# Tuning a helical minibinder against plasmid replication protein C

The starting design is a 65-residue minibinder that lays two helices against its target, the plasmid replication protein C C-terminal domain-containing protein from Hyphomicrobiales.

Target sequence: MLQACPQITDYGPGGRIDNWRDLMAAAVVVRTMLGVSSSAYEEACMAMGWENAATVIACILERGGHINSAGGYLRDLTRRTERGEFAVGPMLMALARGSVPGSRLVG

Starting design: MTEKELQKLALKLAVRVAKKRSRELGEAIKSGASEEVIEYTRQRLIDVLNLRAKFLKRVRESANN

Folding the sequences together gives this model.
Amino acid sequence: MLQACPQITDYGPGGRIDNWRDLMAAAVVVRTMLGVSSSAYEEACMAMGWENAATVIACILERGGHINSAGGYLRDLTRRTERGEFAVGPMLMALARGSVPGSRLVG
Amino acid sequence: MTEKELQKLALKLAVRVAKKRSRELGEAIKSGASEEVIEYTRQRLIDVLNLRAKFLKRVRESANN
């Protein structure tokens, strides 16, 4: 997870993320910076669980300028989760491939 | 914690993280780190600065509107 989404580490307690509790704490701060309302984040937590919602926030942060509305994007993922049409794993794998040395992916 | 308190914490962290990344970039350049390390460190600083700028804009707009 953190290899795919290194940016969120800076917002963990003490500037690190050592466990899920640290990630969840960082995600609350980061979702605020991204403009994601508390209600949108709470709905995501209810739909996909606290760990997955925090992970999605980390991914949204890492994708940056490709996302026009972080709150709208999260609500869309929440609805897809409720329909069984979204999983966080593939999202993480796509980001990990983009952040891992590119020579392996070419070869 | 209230949304106002969380917003203040987020602003404080955004400033602190930007200072940390700026210091790390300066240290990488001064120590003669590889171009790859310097570019990665520079990109991390740029990411923080962009996030902070967007966040500050939203904070100003909510306070004034």

All structures here are computed, and every gain or loss in binding is a prediction that no experiment has checked.

On binder helix 1, Leu6, Leu9, Ala10, Leu13 and Val17 cover a surface formed by target Asp10, Tyr11, Val28, Val29, Thr32 and Met33. Salt bridges flank this stripe, joining binder Glu3 to target Arg31 and binder Arg21 to target Asp10. On helix 2, Arg44 and Asp47 meet target Gln7, while Leu51, Phe55 and Arg58 gather around target Met33. Mutations always refer to the binder.

## 1. E3F+V17K

Binder Glu3 pairs with target Arg31, and Val17 rests on target Asp10 and Tyr11. The variant greatly underperforms the starting design in silico and has no reliable docked structure. Losing a salt bridge and pushing a charge into a packed site could both contribute.

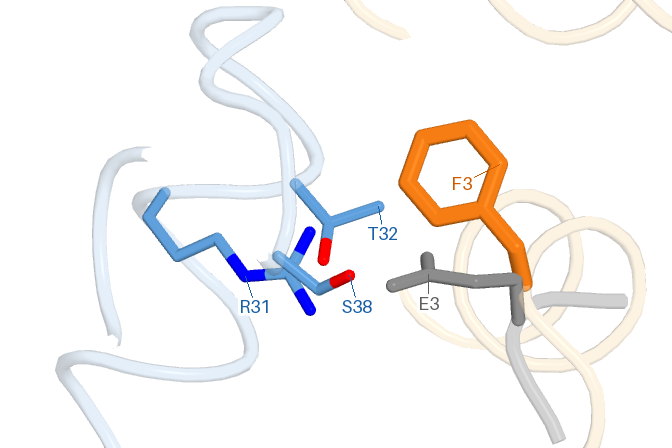
E3F overlaid on the earlier pose near target Arg31, Thr32 and Ser38, with the old side chain gray, the new one orange and target residues blue. Only one of the repeated predictions is pictured each time, with dashes for its possible hydrogen bonds; a bond that most other predictions lack is treated as absent in the text.

## 2. A14Q+R21N

Binder Ala14 only grazes target Met33, while Arg21 forms a salt bridge with target Asp10. This pair is predicted to bind more tightly and becomes the running best. The longer Gln14 packs against Met33, which may explain part of the gain. Asn21 hardly reaches Asp10, but binder Arg16 now hydrogen-bonds to that residue's backbone.

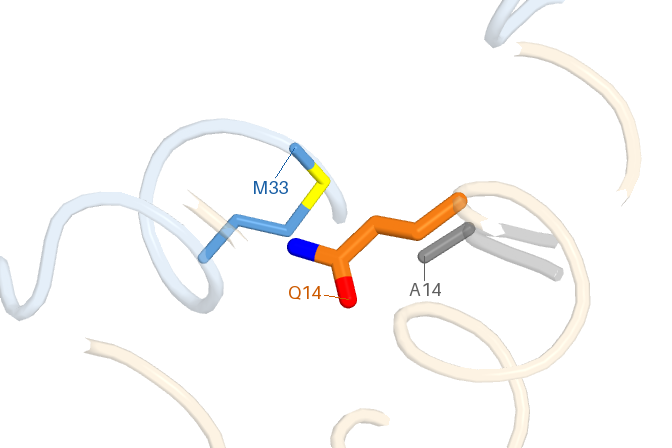
A14Q beside target Met33.

## 3. L13Y+D47A+L51N

In the running best, Leu13 lies against target Tyr11, Asp47 has no lasting contact, and Leu51 covers target Met33 and Leu34. The variant is superior by the score, so all three mutations are kept.

Tyr13 spans target Tyr11 and Val29, suggesting that a broad ring suits this surface. Ala47 brushes target Gln7, and Asn51 retains only Met33. Binder Arg16 and Arg44 gain hydrogen bonds to the target backbone at Gly12 and Pro6, respectively. No single mutation can be given the credit.

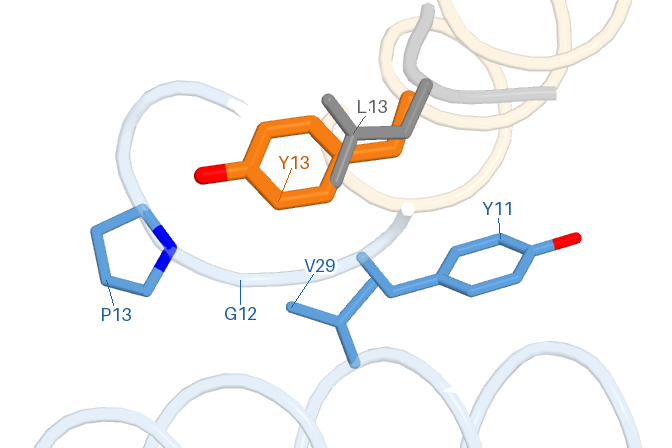
L13Y among target Tyr11, Gly12, Pro13 and Val29.

## 4. L6I+N21R

Binder Leu6 sits on target Val28 and Thr32, and Asn21 is at the fringe of target Asp10. Together the mutations are expected to hurt, and neither is kept. Ile6 has the same partners as leucine, and Arg21 restores the salt bridge to Asp10. The contacts do not explain the loss, but they show that an added salt bridge need not improve a design.

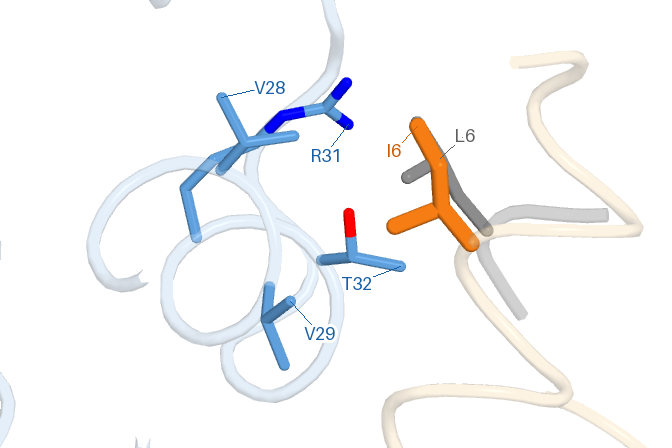
L6I near target Val28, Val29, Arg31 and Thr32.

## 5. Q7L+V17D+E39M

Binder Gln7 skims target Thr32, Val17 packs against target Asp10 and Tyr11, and Glu39 has no regular partner. Predicted binding is far weaker, and no dependable pose emerges. Asp17 is a plausible culprit, since it would put one carboxylate beside another on target Asp10.

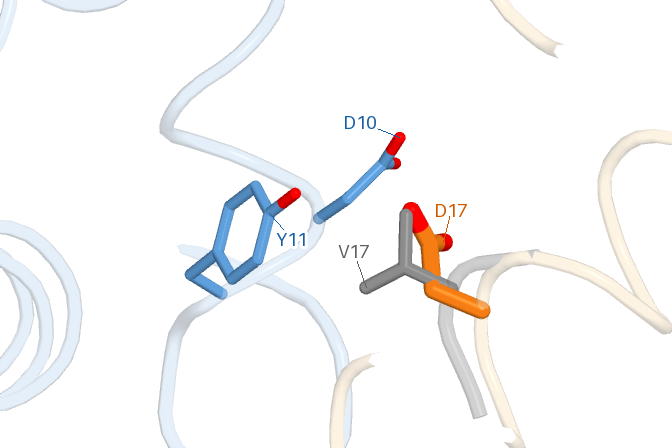
V17D overlaid on the earlier pose beside target Asp10 and Tyr11.

## 6. L6I+Q7E+V17A+K20F

Binder Leu6 contacts target Val28 and Thr32, and Gln7 lightly touches the latter. Val17 lies on target Asp10 and Tyr11, and Lys20 pairs with Asp10. The variant outperforms the running best in silico and replaces it.

Ile6, Glu7 and Ala17 keep their predecessors' partners. Phe20 gives up the salt bridge, binder Asn21 gains a hydrogen bond to target Asp10, and Arg44 loses its bond to target Pro6. Perhaps the smaller Ala17 lets the helix settle closer. L6I also appeared in variant 4, so its own effect remains unclear.

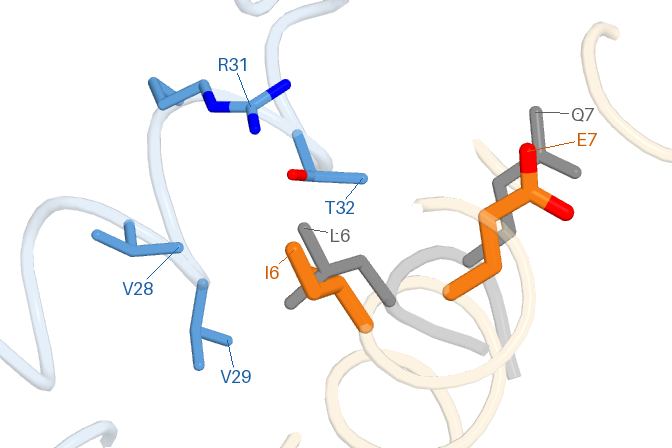
L6I and Q7E near target Val28, Val29, Arg31 and Thr32.

## 7. Q14W+R44L+F55Y

Binder Gln14 and Phe55 both pack on target Met33, with Phe55 also covering target Thr32. Arg44 lies along target Gln7 and pairs with Asp10. The result is far inferior by the score, and its placement is uncertain. Leucine cannot replace the ion pair, and larger side chains may crowd Met33.

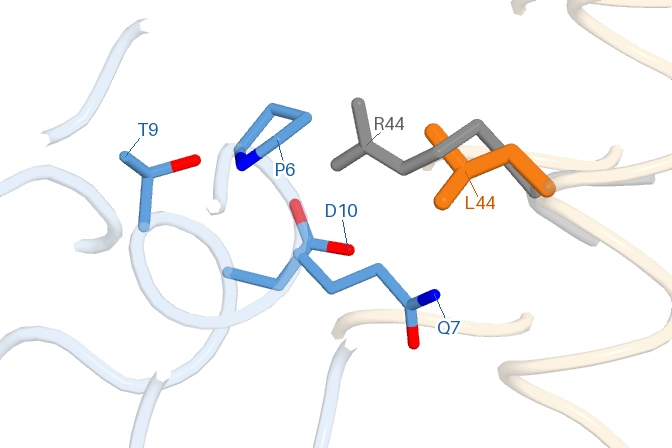
R44L overlaid on the earlier pose near target Pro6, Gln7, Thr9 and Asp10.

## 8. Y13L+A17L+R44K+R58E

Binder Tyr13 and Ala17 share target Tyr11, Arg44 pairs with target Asp10, and Arg58 hydrogen-bonds to the backbone of target Met33. These mutations are expected to hurt badly, and the complex cannot be modelled with confidence. Among several possible causes, glutamate cannot donate a hydrogen bond to a backbone carbonyl as arginine can.

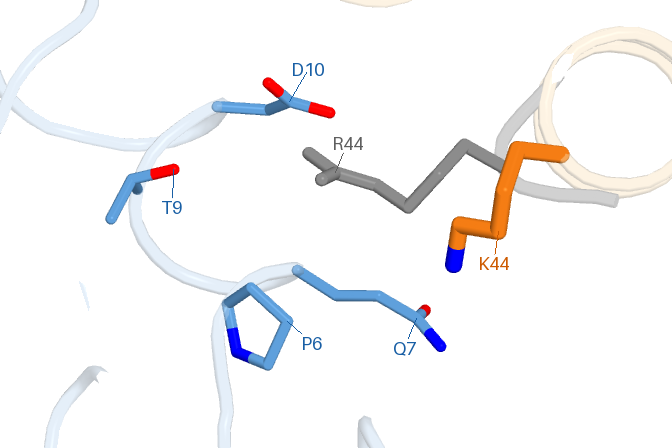
R44K overlaid on the earlier pose near target Pro6, Gln7, Thr9 and Asp10.

## 9. I6K+R16L

Binder Ile6 covers target Val28 and Thr32, while Arg16 bonds to the target backbone at Asp10 and Gly12. The variant underperforms severely in silico and finds no convincing pose. Both sites probably become mismatched, with a charge facing valine and a hydrocarbon facing polar backbone.

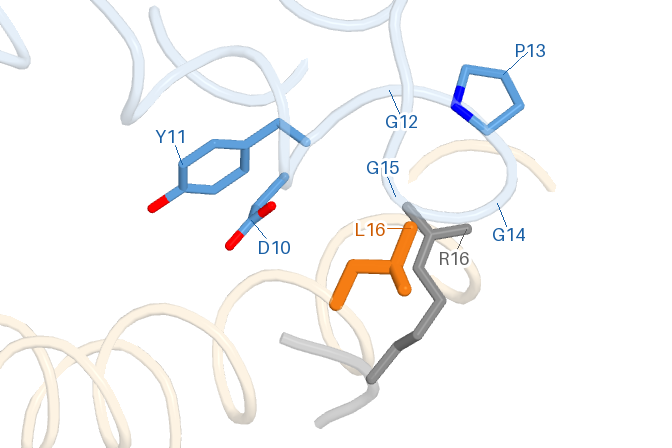
R16L beside the target stretch from Asp10 to Gly15.

## 10. Q14A+L45Y+V48S

Binder Gln14 packs against target Met33, Leu45 makes no consistent contact, and Val48 grazes target Asp10 and Tyr11. This variant is predicted to bind more weakly. Ala14 only brushes Tyr11 and Met33, Ser48 skims Tyr11, and Tyr45 finds no partner.

Binder Arg44 shifts its packing from target Gln7 to Pro6, while Ala47 and Asn51 pick up Gln7. The loss fits a useful role for Gln14, as in variant 2, though neither comparison isolates it.

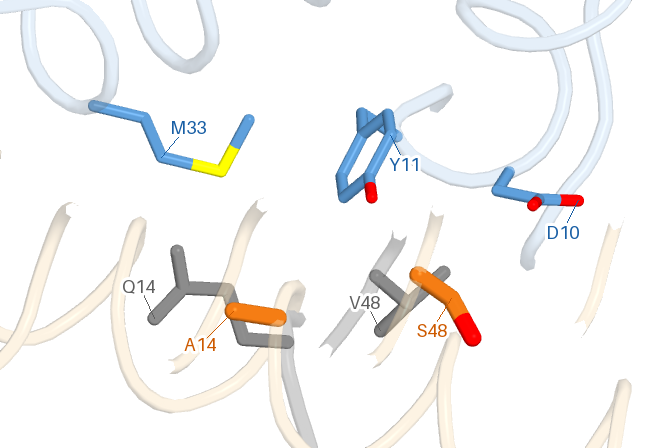
Q14A and V48S near target Asp10, Tyr11 and Met33.

## 11. I6E+R44H+A47Y

Binder Ile6 rests on target Val28 and Thr32, Arg44 engages target Gln7 and Asp10, and Ala47 just reaches Gln7. By the score, the variant is greatly inferior.

Glu6 abandons its packing to pair with target Arg31, which binder Glu3 loses. His44 keeps Gln7 but offers Asp10 only a hydrogen bond. Tyr47 packs on target Gln7 and Gly64 and bonds to the Leu61 backbone. These new contacts apparently cannot repay the lost packing and ion pairing.

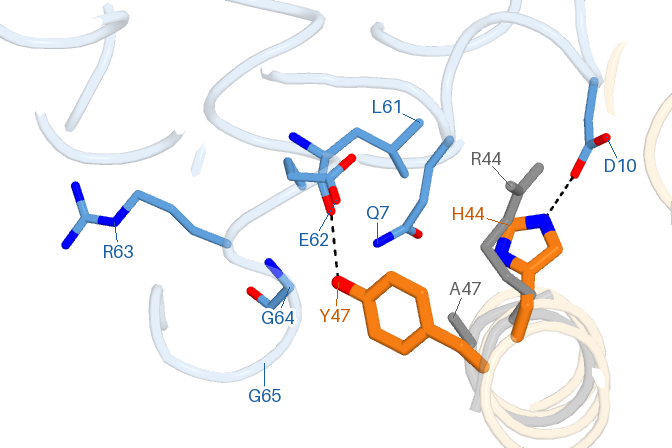
R44H and A47Y near target Gln7, Asp10 and Leu61 through Gly65.

## 12. L9G+A10K+N51R

Binder Leu9 packs on target Val29, Ala10 sits lightly by Val29 and Met33, and Asn51 skims target Gln7, Met33, Leu34 and Leu61. Much weaker binding is predicted, with no trustworthy pose. Glycine removes packing and tends to destabilize helices, while two long cations would face largely nonpolar surface.

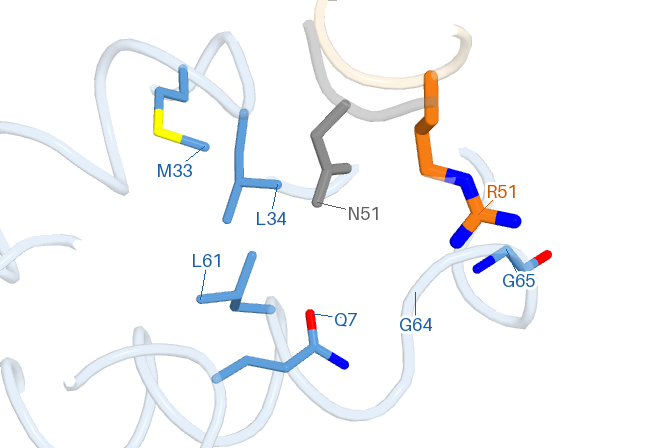
N51R overlaid on the earlier pose near target Gln7, Met33, Leu34 and Leu61.

## 13. Q14P+R16Y+F55R

Binder Gln14 and Phe55 flank target Met33, and Arg16 holds the target backbone at Asp10 and Gly12. The combination is expected to hurt greatly, and its docking is unresolved. Proline probably distorts helix 1, and the other mutations remove a guanidinium group and an aromatic ring from sites that use them.

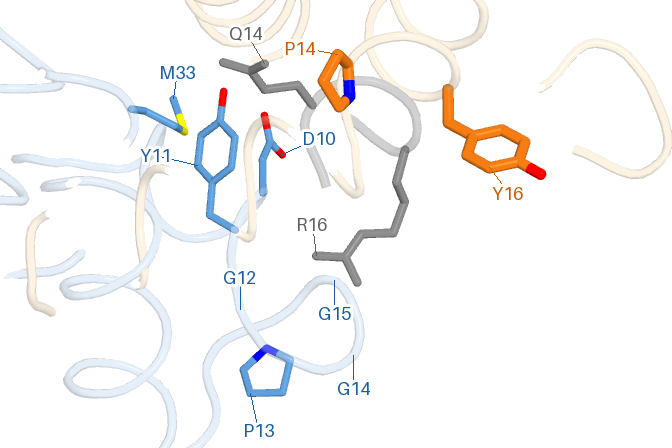
R16Y and Q14P overlaid on the earlier pose near target Asp10 through Gly15 and Met33.

## 14. E3D+R44K+F55Y

Binder Glu3 and Arg44 form salt bridges with target Arg31 and Asp10, respectively, and Phe55 covers target Thr32 and Met33. Although conservative, the mutations underperform by a wide margin in silico.

Asp3 loses Arg31, probably because it is one carbon shorter. Lys44 keeps its salt bridge but no longer packs on target Gln7, and Tyr55 retains both partners. Preserving charge does not preserve reach or shape.

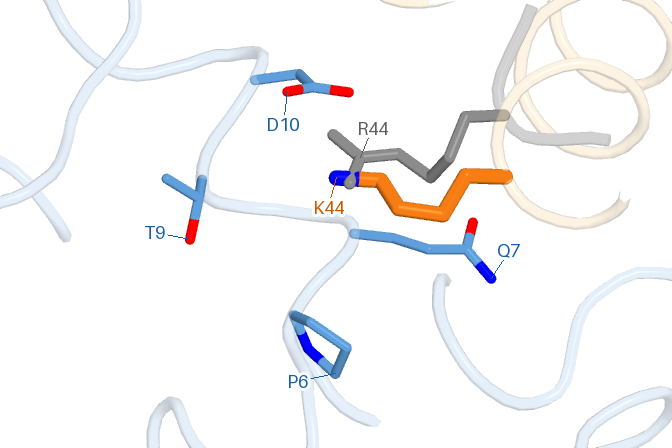
R44K near target Pro6, Gln7, Thr9 and Asp10.

## 15. E7K+R16E

Binder Glu7 grazes target Thr32, and Arg16 bonds to the target backbone at Asp10 and Gly12. The double charge reversal is inferior by the score. Lys7 still grazes Thr32, but Glu16 loses both hydrogen bonds, and binder Ala17 slips off target Tyr11. The missing donor at position 16 is the likelier cause.

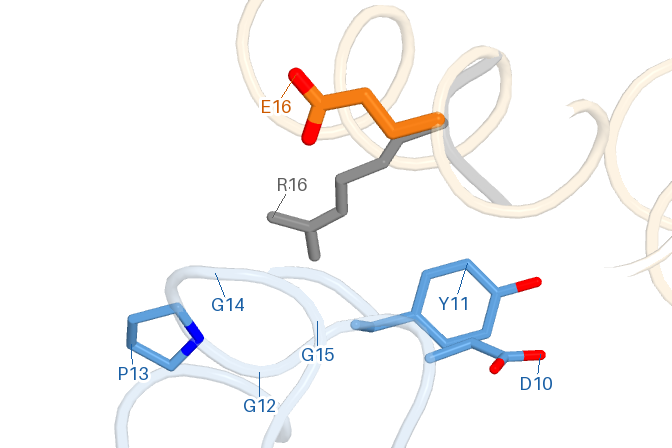
R16E beside the target stretch from Asp10 to Gly15.

## 16. E3R+Q14M+F55W

Binder Glu3 pairs with target Arg31, Gln14 touches target Met33, and Phe55 spans target Thr32 and Met33. The variant is predicted to bind far more weakly. Arg3 has no stable partner and may be repelled by Arg31. Met14 and Trp55 both keep Met33, but Trp55 loses Thr32. Binder Ala17 leaves target Tyr11, and Arg44 trades target Gln7 for Pro6 and Thr9, suggesting a shifted fit.

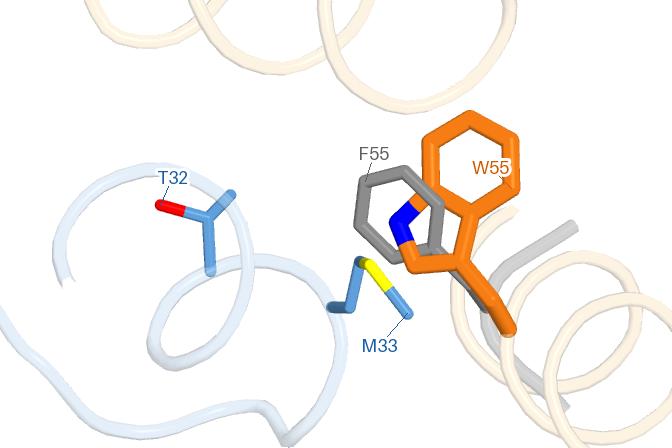
F55W beside target Thr32 and Met33.

## 17. A10R+A47Y+R58Q

Binder Ala10 lies close to target Val29 and Met33, and Ala47 brushes target Gln7. Arg58 bonds to the target's Met33 backbone and packs on Gly35. The set is expected to do substantial harm and yields no credible pose. Arginine may be too large for position 10, and glutamine too short for position 58.

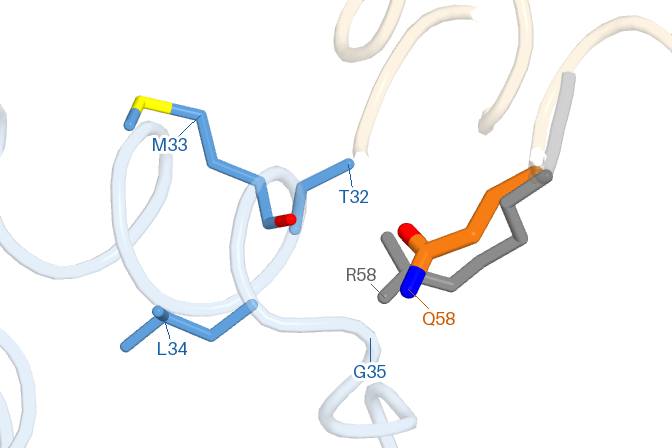
R58Q overlaid on the earlier pose near target Thr32 through Gly35.

## 18. A17T+Y40G+V48F+R58K

Binder Ala17 packs against target Asp10 and Tyr11, which Val48 also grazes. Tyr40 skims target Pro6, and Arg58 meets target Met33 and Gly35. In silico the variant underperforms heavily, with no settled binding mode. Added bulk may crowd Tyr11, glycine may loosen helix 2, and lysine may not reproduce arginine's hydrogen bonding.

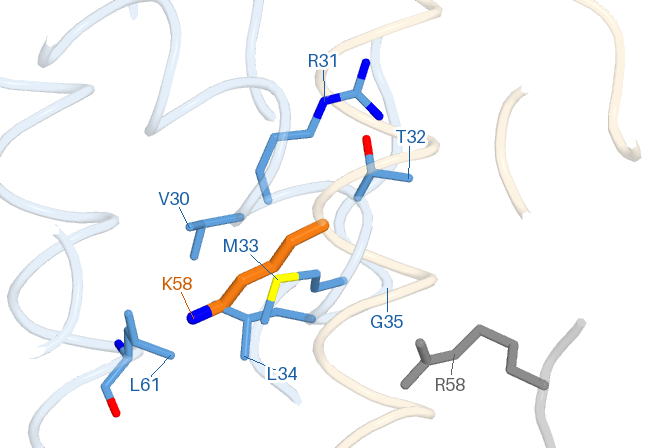
R58K overlaid on the earlier pose near target Val30 through Gly35 and Leu61.

## 19. E3D+R16K

Binder Glu3 reaches target Arg31, and Arg16 reaches the target backbone at Asp10 and Gly12. The prediction is for much weaker binding. Both replacements keep their charge, yet neither holds a steady contact. Glutamate's length and arginine's branched set of hydrogen-bond donors appear to matter here.

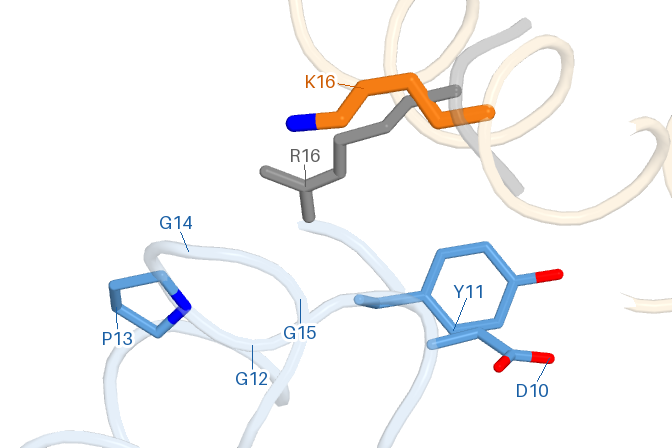
R16K beside the target stretch from Asp10 to Gly15.

## The resulting design

Variant 6 is the overall best, with a confidently modelled interface and a score far superior to the start. It carries L6I+Q7E+L13Y+A14Q+V17A+K20F+R21N+D47A+L51N.

Final sequence: MTEKEIEKLALKYQVRAAKFNSRELGEAIKSGASEEVIEYTRQRLIAVLNNRAKFLKRVRESANN

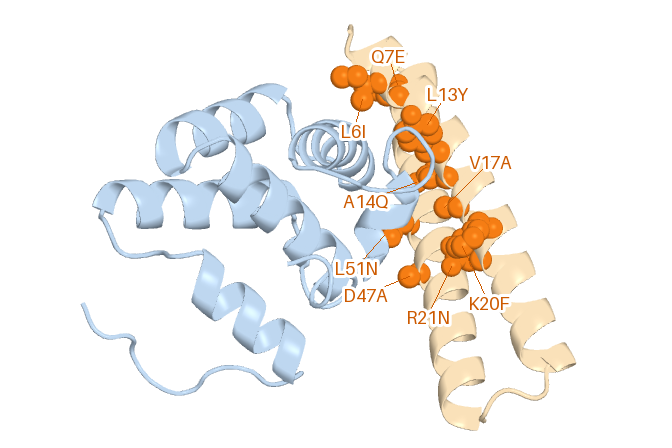
The final complex, with the target pale blue, the binder pale orange and side chains that differ from the start as orange spheres.

## What this target wants from a binder

Because mutations came in groups, individual preferences are inferences. The predictions favor close packing over target Tyr11, Val28, Val29, Thr32 and Met33. The binder supplies it through aliphatic side chains at 6 and 9, tyrosine at 13, glutamine at 14 and phenylalanine at 55, with small alanines at 10 and 17.

Around this patch, they favor polar side chains with the right reach: Glu3 for target Arg31, Arg16 for the target backbone at Asp10 and Gly12, Asn21 for target Asp10, Arg44 for target Gln7 and Asp10, and Arg58 for the target's Met33 backbone.

They disfavor charge at binder positions 6, 10 and 17, bulk at 10 and 17, and glycine or proline within the helices. Even swapping Glu3 for aspartate or a contacting arginine for lysine is best avoided, since every variant that does so is predicted to bind far more weakly.